A binding site made mostly of loops poses a mixed chemical problem: nonpolar side chains must be covered, while the polar groups among them need new hydrogen-bond partners wherever water is displaced. The site studied here, on an FHA domain-containing protein from Actinomycetes, was of this kind, and the binder was an antibody Fv. All structures and binding effects below were model predictions, and experiments might show something different.

Target sequence: MKSPFDAQPSVTVAGGAAIGRNPASVGGRTPVVIASPGRLLSRTHVLVDVDENGRILVTDADSANGVELDMTPPVQLTPGVPCVIAPGTTLVLGDVRCTIRLV

Starting Fv: VH: QVQLKESGPGLVAPSQSLSITCTVSGFSLTSHGVSWIRQPPGKGLEWLGVIWSKDVTAYNSAFLSRLSISKDNSKSQVFLKMNSLQTDDTAIYYCVRFSGDGKDVWGAGTTVTVSS VL: DVLMTQTPLSLPVSLGDQASISCRSSQSLLDSKGNNLLEWYLQKPGQSPQLLIYKVSNRASGVPDRFSGSGSGTDFTLKINRVEAEDLGLYYCFQKLGTQYTFGGGTKLEIK

The two are predicted to dock like this:
Amino acid sequence: MKSPFDAQPSVTVAGGAAIGRNPASVGGRTPVVIASPGRLLSRTHVLVDVDENGRILVTDADSANGVELDMTPPVQLTPGVPCVIAPGTTLVLGDVRCTIRLV
Amino acid sequence: QVQLKESGPGLVAPSQSLSITCTVSGFSLTSHGVSWIRQPPGKGLEWLGVIWSKDVTAYNSAFLSRLSISKDNSKSQVFLKMNSLQTDDTAIYYCVRFSGDGKDVWGAGTTVTVSS
Amino acid sequence: DVLMTQTPLSLPVSLGDQASISCRSSQSLLDSKGNNLLEWYLQKPGQSPQLLIYKVSNRASGVPDRFSGSGSGTDFTLKINRVEAEDLGLYYCFQKLGTQYTFGGGTKLEIK
Repeated sequence: MKSPFDAQPSVTVAGGAAIGRNPASVGGRTPVVIASPGRLLSRTHVLVDVDENGRILVTDADSANGVELDMTPPVQLTPGVPCVIAPGTTLVLGDVRCTIRLV
Repeated sequence: QVQLKESGPGLVAPSQSLSITCTVSGFSLTSHGVSWIRQPPGKGLEWLGVIWSKDVTAYNSAFLSRLSISKDNSKSQVFLKMNSLQTDDTAIYYCVRFSGDGKDVWGAGTTVTVSS
Repeated sequence: DVLMTQTPLSLPVSLGDQASISCRSSQSLLDSKGNNLLEWYLQKPGQSPQLLIYKVSNRASGVPDRFSGSGSGTDFTLKINRVEAEDLGLYYCFQKLGTQYTFGGGTKLEIK
């Protein structure tokens, strides 16, 4: 995962993650803190889960700047609605980019 | 010319799975998404889900647990799979390419009847 | 979920009448580019739906100018200035903002 301002380390979690500048523990998910130099990343920005069929689900946690998928054409998430992504998909979260993989 | 054509099984028993193929022409599945929509007899239109480039999918929340949309870009085909069919899943099923410029294109639809 | 409430459910008219159909969304349909992603469809008996209006007020190709759309935010209206027999059928509003698309419940335009 690489931020447009700074390199970010990879973070591996078992189960779900709540990603943000200072995320709350949401629904038993592991908080994942990411630096946001421009502060366009919300405190709790995006939720990432894996369902019983191995699908990666991403949900915009009602963030201030939204969640966009880096693809052609770009896709903006509907807040609160899970979207299924392929491994290796990059999320644009304000001033931060996160690539999601299964390990 | 943009075209979409659905091909499905016609009759399916309850509790079984539905598989429908949408064959597209006149556009690339790497540049446009394809949605699935159904219409039960005498009822309204119901959006089921979409697949975009890089195999990103989104689903109507009522169907997320039993619906799967996939594609084969090289064959210009999009696939709908719905598990655990019930009789109220009887409908005409459409594949549709929506656009931002008023050039939405629908298939003719394929009728699926779920009957014991 | 984004809910789309369409009224009336049935609209009986005489030919030549003005007709008005309302659509209300549970949240704003405005995208980041300033467009409201609201469409109107007509489904004639035995046919696939056909697009009438996109982005609230733009007529699709071949749609007569007696059809007009208006509204913003969460409240939208389709008007038919002088109803013709070919206009009869089922009308749907449709939102396609983000990753959840929603049809309204439909309005049947029929002869009084």

Numbering runs sequentially along each chain. Binder residues carry the label VH or VL, and unlabelled residues belong to the target.

At the start, CDR-H2 lay against Leu69, Met71, Val75, Val84 and Ile85, while CDR-L3 met Leu77, Thr78 and Val81. A script chose the substitutions. Each design was built on and compared with the best one so far, called the reference.

## Design 1: VH 57 and VL 32

VH Thr57→Ile was paired with VL Ser32→Lys. The threonine, in CDR-H2, shared a backbone-to-backbone hydrogen bond with Val84; the serine, in CDR-L1, had no lasting contact with the target.

Predicted binding was improved, and this design became the reference. VH Ile57 kept the backbone bond and added side-chain contact with Val84, while VL Lys32 reached Gln76 and hydrogen-bonded to it. VL Thr99 also gained a bond to Thr78, although VH Leu64 and VL Leu97 lost backbone bonds. Better nonpolar cover and longer polar reach could both have helped.

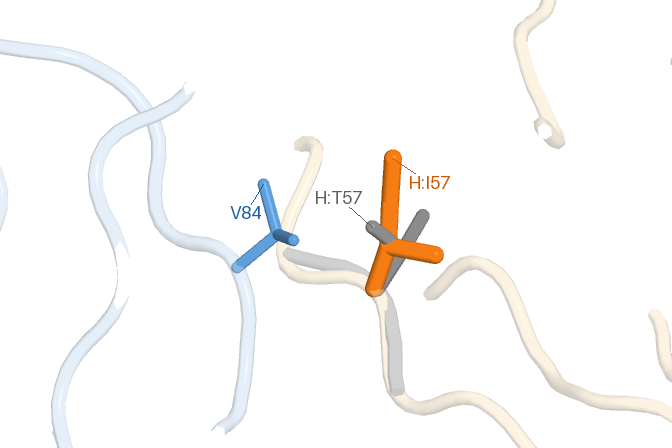
VH Thr57→Ile beside Val84, with the old side chain gray, the new one orange and the target's residues blue. These views use one predicted model apiece and draw its polar contacts as dashes; the text goes by what most predictions agree on, which may be fewer bonds.

## Design 2: VL 99

VL Thr99→Pro changed a CDR-L3 residue that rested against Leu77 and hydrogen-bonded to Thr78 through both its backbone and its hydroxyl.

Computed binding went down sharply. Proline touched Leu77 and Thr78 but formed none of those bonds, and new ones from VH Tyr59 and VL Gly98 did not compensate. Proline has neither a backbone NH nor a hydroxyl, which probably explained the loss.

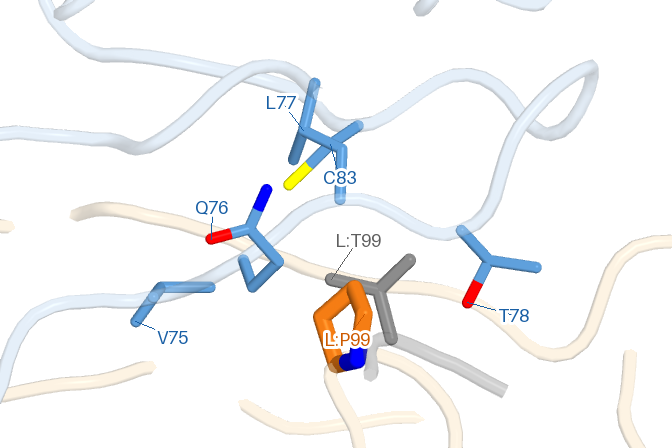
VL Thr99→Pro with Val75, Gln76, Leu77, Thr78 and Cys83.

## Design 3: VH 55 and VH 57

VH Asp55→Glu and VH Ile57→Leu both fell in CDR-H2. The aspartate only grazed Val84, Ile85 and Ala86, whereas the isoleucine held Val84 by backbone and side chain.

The pair reduced predicted binding. Glutamate brushed Ala86 alone, and leucine kept the same contacts as isoleucine. The contacts offered no clear explanation.

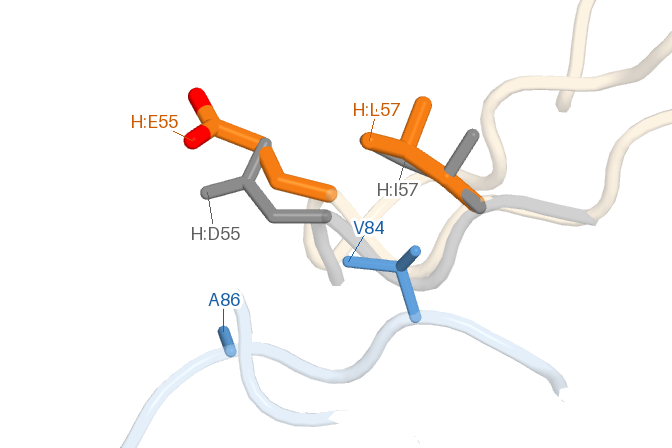
VH Ile57→Leu and VH Asp55→Glu near Val84 and Ala86.

## Design 4: VH 55

VH Asp55→Gly removed the side chain from this position at the fringe of Val84, Ile85 and Ala86.

Predicted binding was essentially unchanged, so the reference stood. Glycine made only glancing contact with Val84, and VH Tyr59 gained a hydrogen bond to Arg55. The aspartate side chain had apparently contributed little.

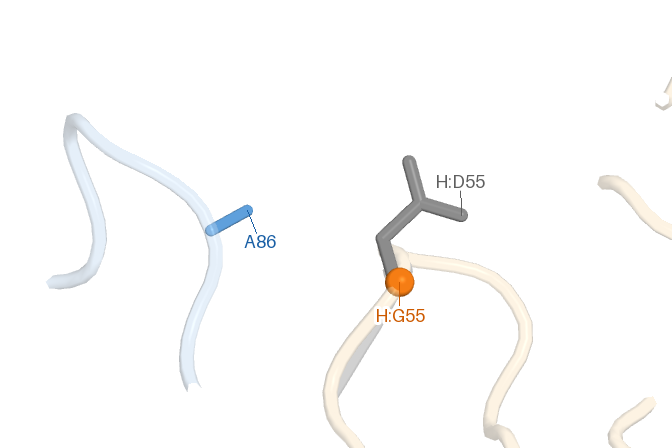
VH Asp55→Gly near Ala86.

## Design 5: VH 52 and VL 100

VH Trp52→Tyr came with VL Gln100→Asn. The tryptophan, in CDR-H2, covered Met71 and Val75, and the glutamine, in CDR-L3, lay against Thr78 and Val81.

Computed binding stayed about level, and neither substitution was kept. Tyrosine retained Val75 but lost Met71; asparagine retained both neighbors and added a backbone bond to Thr78. VH Leu64 and VL Leu97 regained their backbone bonds, while VL Thr99 lost a bond to Thr78. These conservative changes may have traded small gains for small losses.

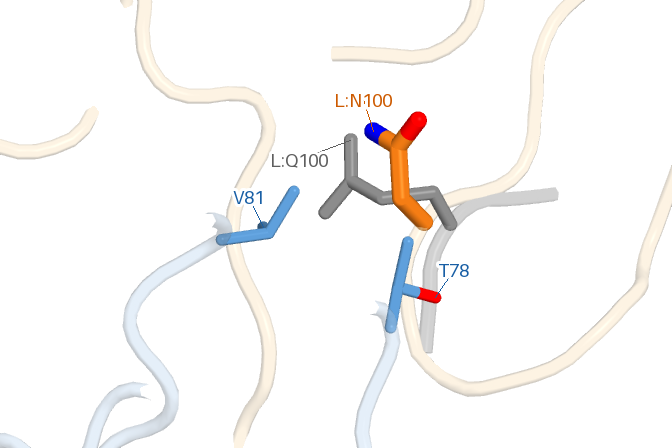
VL Gln100→Asn beside Thr78 and Val81.

## Design 6: VL 98

VL Gly98→Tyr placed an aromatic ring in CDR-L3, where glycine had skimmed Gln76 and Thr78.

A large drop in predicted binding followed. The tyrosine lay against Gln76, but neighboring VL Thr99 exchanged its backbone bond to Thr78 for one with the backbone of Gln76. The bulky ring probably shifted the loop, so that a new contact came at the expense of a more useful one.

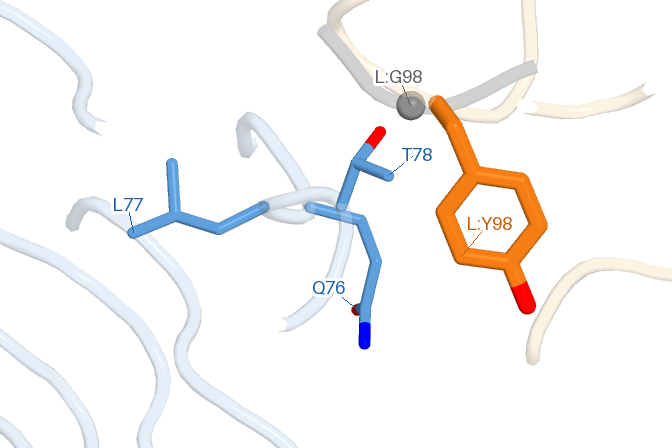
VL Gly98→Tyr with Gln76, Leu77 and Thr78.

## Design 7: VH 56 and VL 32

VH Val56→Gly was combined with VL Lys32→Tyr. The valine, in CDR-H2, sat against Leu69 and Met71, and the lysine touched and hydrogen-bonded to Gln76.

Predicted binding was greatly reduced. The complex could not be modelled reliably, so no new contacts could be read. Glycine may have loosened CDR-H2 and uncovered nonpolar surface, or tyrosine may have fitted poorly beside Gln76.

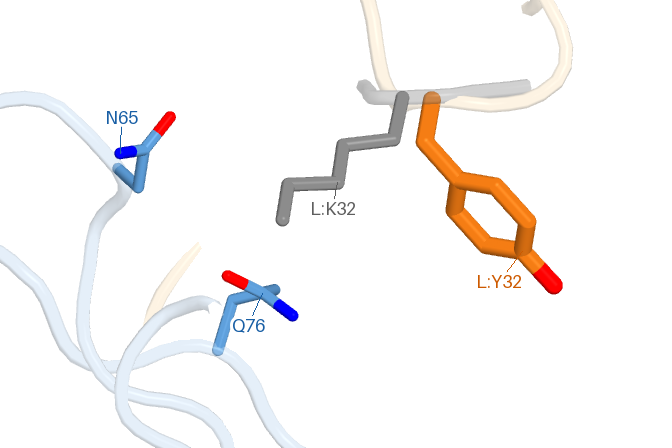
VL Lys32→Tyr, laid onto the reference's pose, near Asn65 and Gln76.

## Design 8: VH 56 and VL 98

VH Val56→Leu and VL Gly98→Ala each added a carbon, the first next to Leu69 and Met71, the second at the edge of Gln76 and Thr78.

Computed binding went down. Yet leucine extended its contacts to Val75 and Cys83, and alanine settled against Gln76 and Thr78. Touching more of the target was evidently no guarantee of a better fit; crowding was possible, but the contacts did not show it.

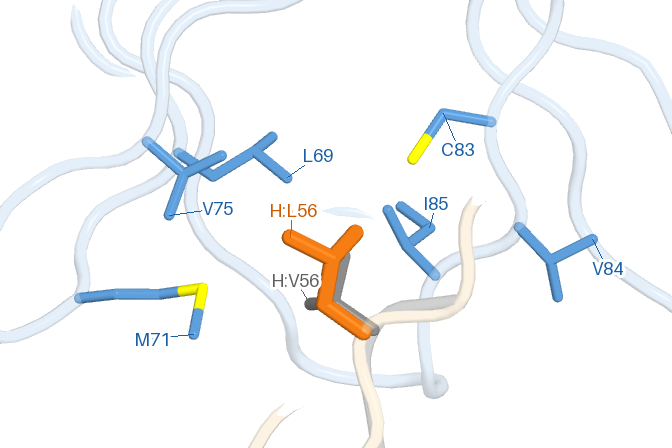
VH Val56→Leu among Leu69, Met71, Val75, Cys83, Val84 and Ile85.

## Design 9: VH 57 and VL 99

VH Ile57→Lys altered the partner of Val84, and VL Thr99→Ser removed a methyl group from the residue that touched Leu77 and bonded to Thr78.

There was no appreciable change in predicted binding, and the reference remained. Lysine kept only the backbone bond to Val84. Serine kept Leu77, its own backbone bond to Thr78 and its side-chain bond to that residue's backbone; it lost the remaining Thr78 bond but paired with the Gln76 backbone. VH Ser53, VH Leu64 and VL Leu97 also gained hydrogen bonds. A small hydroxyl side chain seemed enough to preserve most of the arrangement.

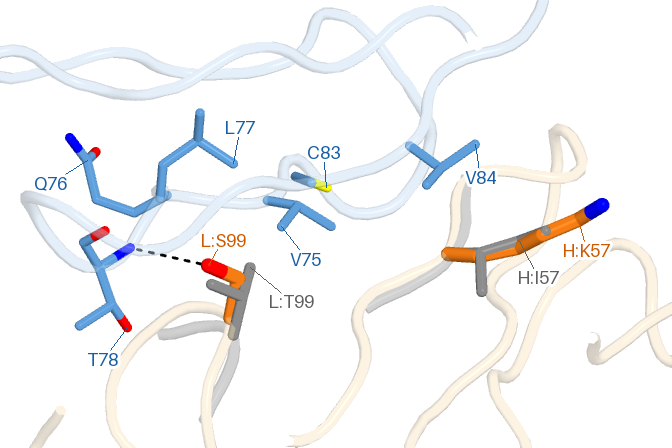
VL Thr99→Ser and VH Ile57→Lys with Gln76, Leu77, Thr78 and Val84.

## Design 10: VH 54

VH Lys54→Glu reversed the charge of a CDR-H2 residue that leaned on Met71.

Computed binding went up, making this the new reference. Glutamate still touched Met71 and now hydrogen-bonded to the backbone of Thr72. A carboxylate can accept a bond from a backbone NH, as lysine's ammonium group cannot, and this was the likely advantage. The bond from VH Tyr59 to Arg55 also appeared, although in design 4 it had come without a net gain.

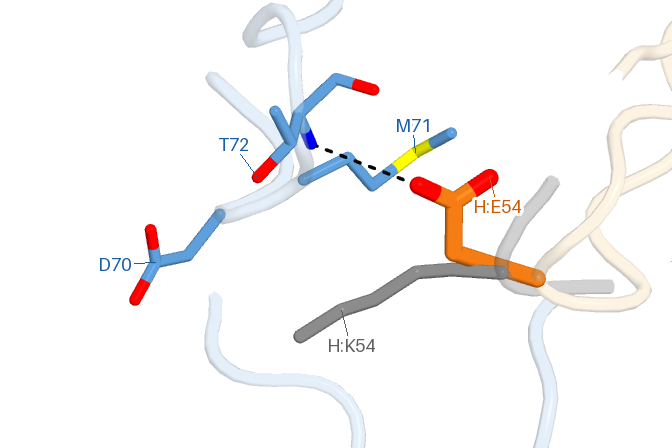
VH Lys54→Glu beside Asp70, Met71 and Thr72.

## Design 11: VH 54 and VH 55

VH Glu54→Ile and VH Asp55→Tyr replaced adjacent acids. The glutamate engaged Met71 and the Thr72 backbone, while the aspartate lay loosely near Val84, Ile85 and Ala86.

Predicted binding was reduced. Isoleucine kept Met71 but could not bond to Thr72, and VH Val56 lost contact with Met71. Tyrosine gained a backbone pairing with Ala86. The result fitted a need for an acceptor at VH 54, though the tyrosine may have shared the cost.

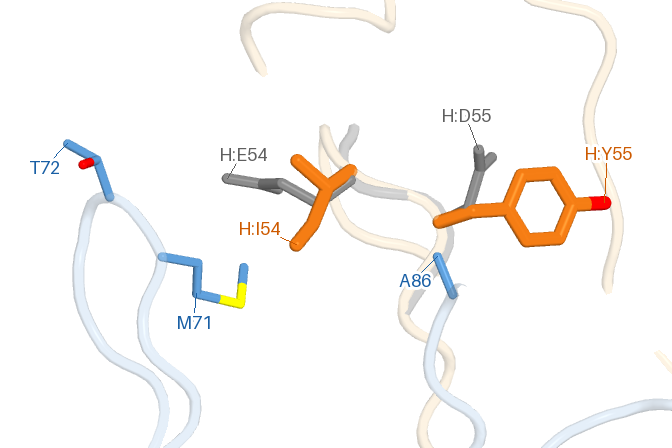
VH Glu54→Ile and VH Asp55→Tyr with Met71, Thr72 and Ala86.

## Design 12: VH 57 and VL 99

VH Ile57→Gln, opposite Val84, accompanied VL Thr99→Met, at the position touching Leu77 and bonded to Thr78.

Computed binding fell steeply. Glutamine preserved both kinds of contact with Val84. Methionine reached Val75, Leu77 and Cys83 but gave up every bond to Thr78. As with proline, that loss was the likelier cause, and added nonpolar contact did not appear to repay it.

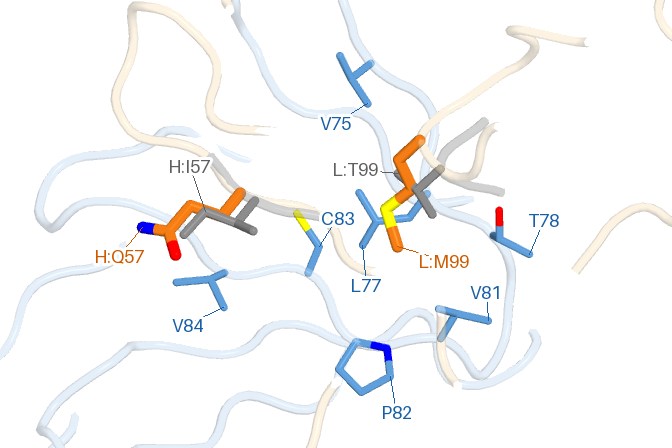
VL Thr99→Met and VH Ile57→Gln with Val75, Leu77, Thr78, Cys83 and Val84.

## Design 13: VH 56 and VL 98

VH Val56→Ala shortened a side chain then touching Leu69, Met71 and Ile85. VL Gly98→Asn added an amide where glycine had only light contact with Gln76 and Thr78.

Together they improved predicted binding, and both were carried into the new reference. Alanine touched only Met71, while asparagine lay along Gln76, Leu77 and Thr78. Unlike tyrosine, it left the bonds of VL Thr99 intact. A modest polar group may have suited this stretch, and alanine may have eased the fit of CDR-H2, but neither was tested alone.

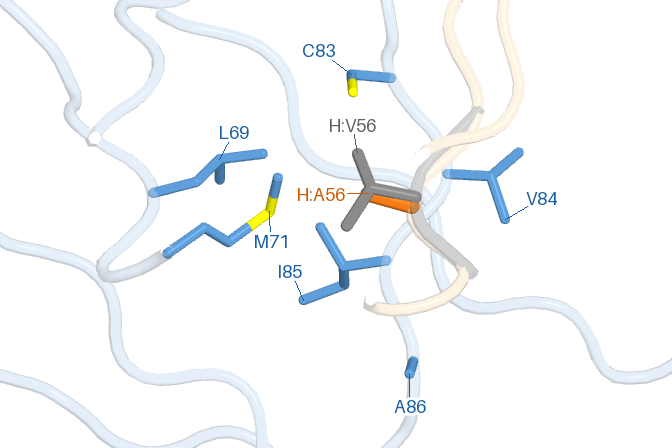
VH Val56→Ala with Leu69, Met71, Cys83, Val84, Ile85 and Ala86.

## Design 14: VH 59 and VL 99

VH Tyr59→Phe and VL Thr99→Val each eliminated a hydroxyl. The tyrosine, in CDR-H2, bonded to Arg55, and the threonine touched Leu77 and bonded to Thr78.

Predicted binding was much reduced. Phenylalanine lost Arg55 and merely brushed Val81. Valine touched Val75 and Leu77 and paired with the Gln76 backbone, but had no bonds to Thr78; VL Lys32 and VL Asn98 also lost contact with Gln76. Since valine nearly matches threonine in shape, the missing hydroxyl probably mattered, although the loss at Arg55 could also have contributed.

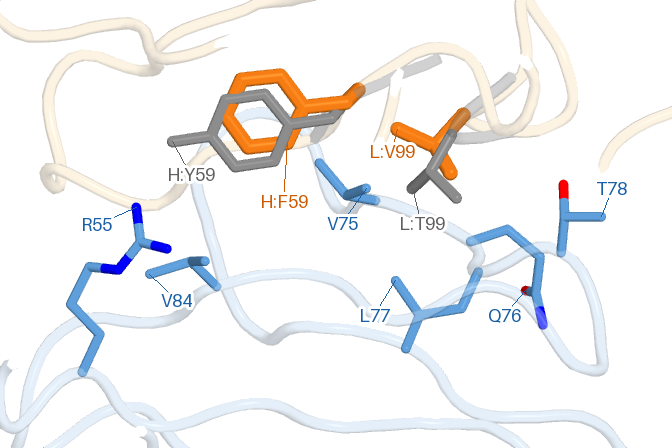
VL Thr99→Val and VH Tyr59→Phe with Arg55, Val75, Gln76, Leu77 and Thr78.

## Design 15: VH 56 and VL 99

VH Ala56→Arg put a positive charge beside Met71, and VL Thr99→Asp put a negative one at the position that held Leu77 and Thr78.

Computed binding went down by a wide margin. Arginine touched Met71 and Ile85 and bonded to Thr89, and VL Lys32 formed a salt bridge with Glu68. However, VH Glu54 lost its Thr72 bond and VL Asn98 lost Leu77 and Thr78. Aspartate kept side-chain bonds to Thr78 but not the bond from its own backbone. Charges are costly to bury among nonpolar residues, and either might have disturbed its loop.

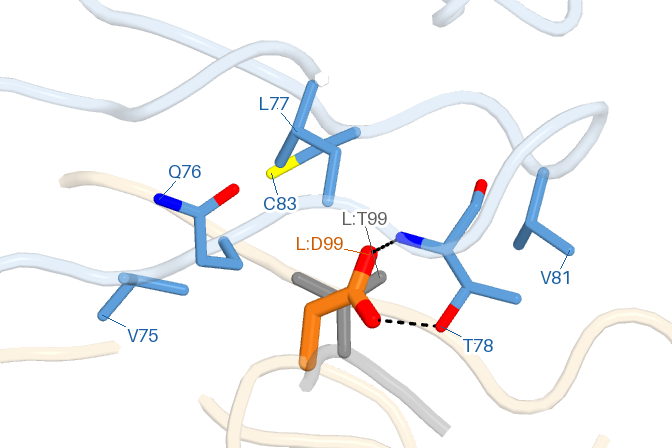
VL Thr99→Asp with Val75, Gln76, Leu77, Thr78, Val81 and Cys83.

## Design 16: VH 52 and VL 100

VH Trp52→Gln replaced the ring covering Met71 and Val75. VL Gln100→Thr changed a residue that touched Thr78 and Val81 and bonded to Thr78 through its backbone.

The design showed a large reduction in predicted binding. Glutamine scarcely reached Met71 or Val75, whereas threonine kept its predecessor's contacts and added a bond to Thr78. VH Ser61 lost Val81, and VL Lys32 lost Gln76. Removal of the aromatic surface was the more plausible cause, since tyrosine had been tolerated at VH 52 in design 5.

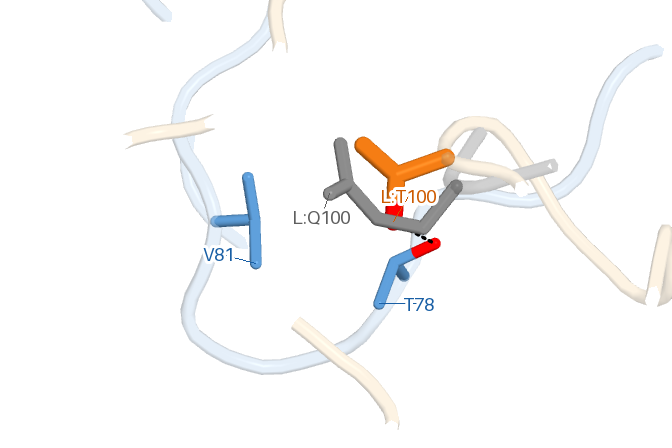
VL Gln100→Thr beside Thr78 and Val81.

## What the predictions favored

The best overall was design 13, carrying VH Lys54→Glu, VH Val56→Ala, VH Thr57→Ile, VL Ser32→Lys and VL Gly98→Asn. Its predicted binding was greatly improved over the start, and its interface was modelled with confidence.

Final Fv: VH: QVQLKESGPGLVAPSQSLSITCTVSGFSLTSHGVSWIRQPPGKGLEWLGVIWSEDAIAYNSAFLSRLSISKDNSKSQVFLKMNSLQTDDTAIYYCVRFSGDGKDVWGAGTTVTVSS VL: DVLMTQTPLSLPVSLGDQASISCRSSQSLLDKKGNNLLEWYLQKPGQSPQLLIYKVSNRASGVPDRFSGSGSGTDFTLKINRVEAEDLGLYYCFQKLNTQYTFGGGTKLEIK

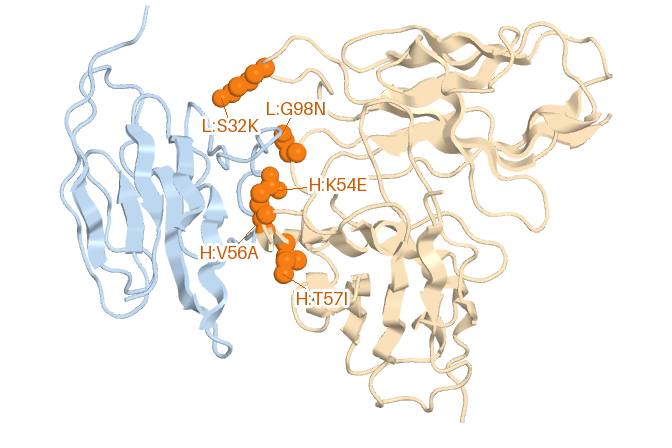
The final complex, with the target pale blue, the binder pale orange and the side chains that differ from the start as orange spheres.

On VL, the predictions favored a small hydroxyl residue at position 99, threonine or serine, hydrogen-bonded to Thr78. Every design that lost the bond from this residue's backbone to Thr78 had much lower predicted binding. Around it, the best design used VL Asn98 along Gln76 to Thr78, VL Gln100 against Thr78 and Val81, and VL Lys32 beside Gln76.

On VH, they favored an aromatic ring at 52 over Met71 and Val75, glutamate at 54 for the Thr72 backbone, and a small nonpolar residue at 56. VH 57 kept its backbone pairing with Val84 whichever side chain was tried, with isoleucine in the best design. VH Tyr59 supplied a bond to Arg55, while VH 55 needed no side chain.

The predictions argued against proline, nonpolar or acidic residues at VL 99, a bulky ring at VL 98 and loss of the ring at VH 52. Glycine, leucine and arginine at VH 56 were also suspect, though each was seen only in a pair. Above all, they favored preserving the hydrogen bonds to Thr78 over adding contacts elsewhere.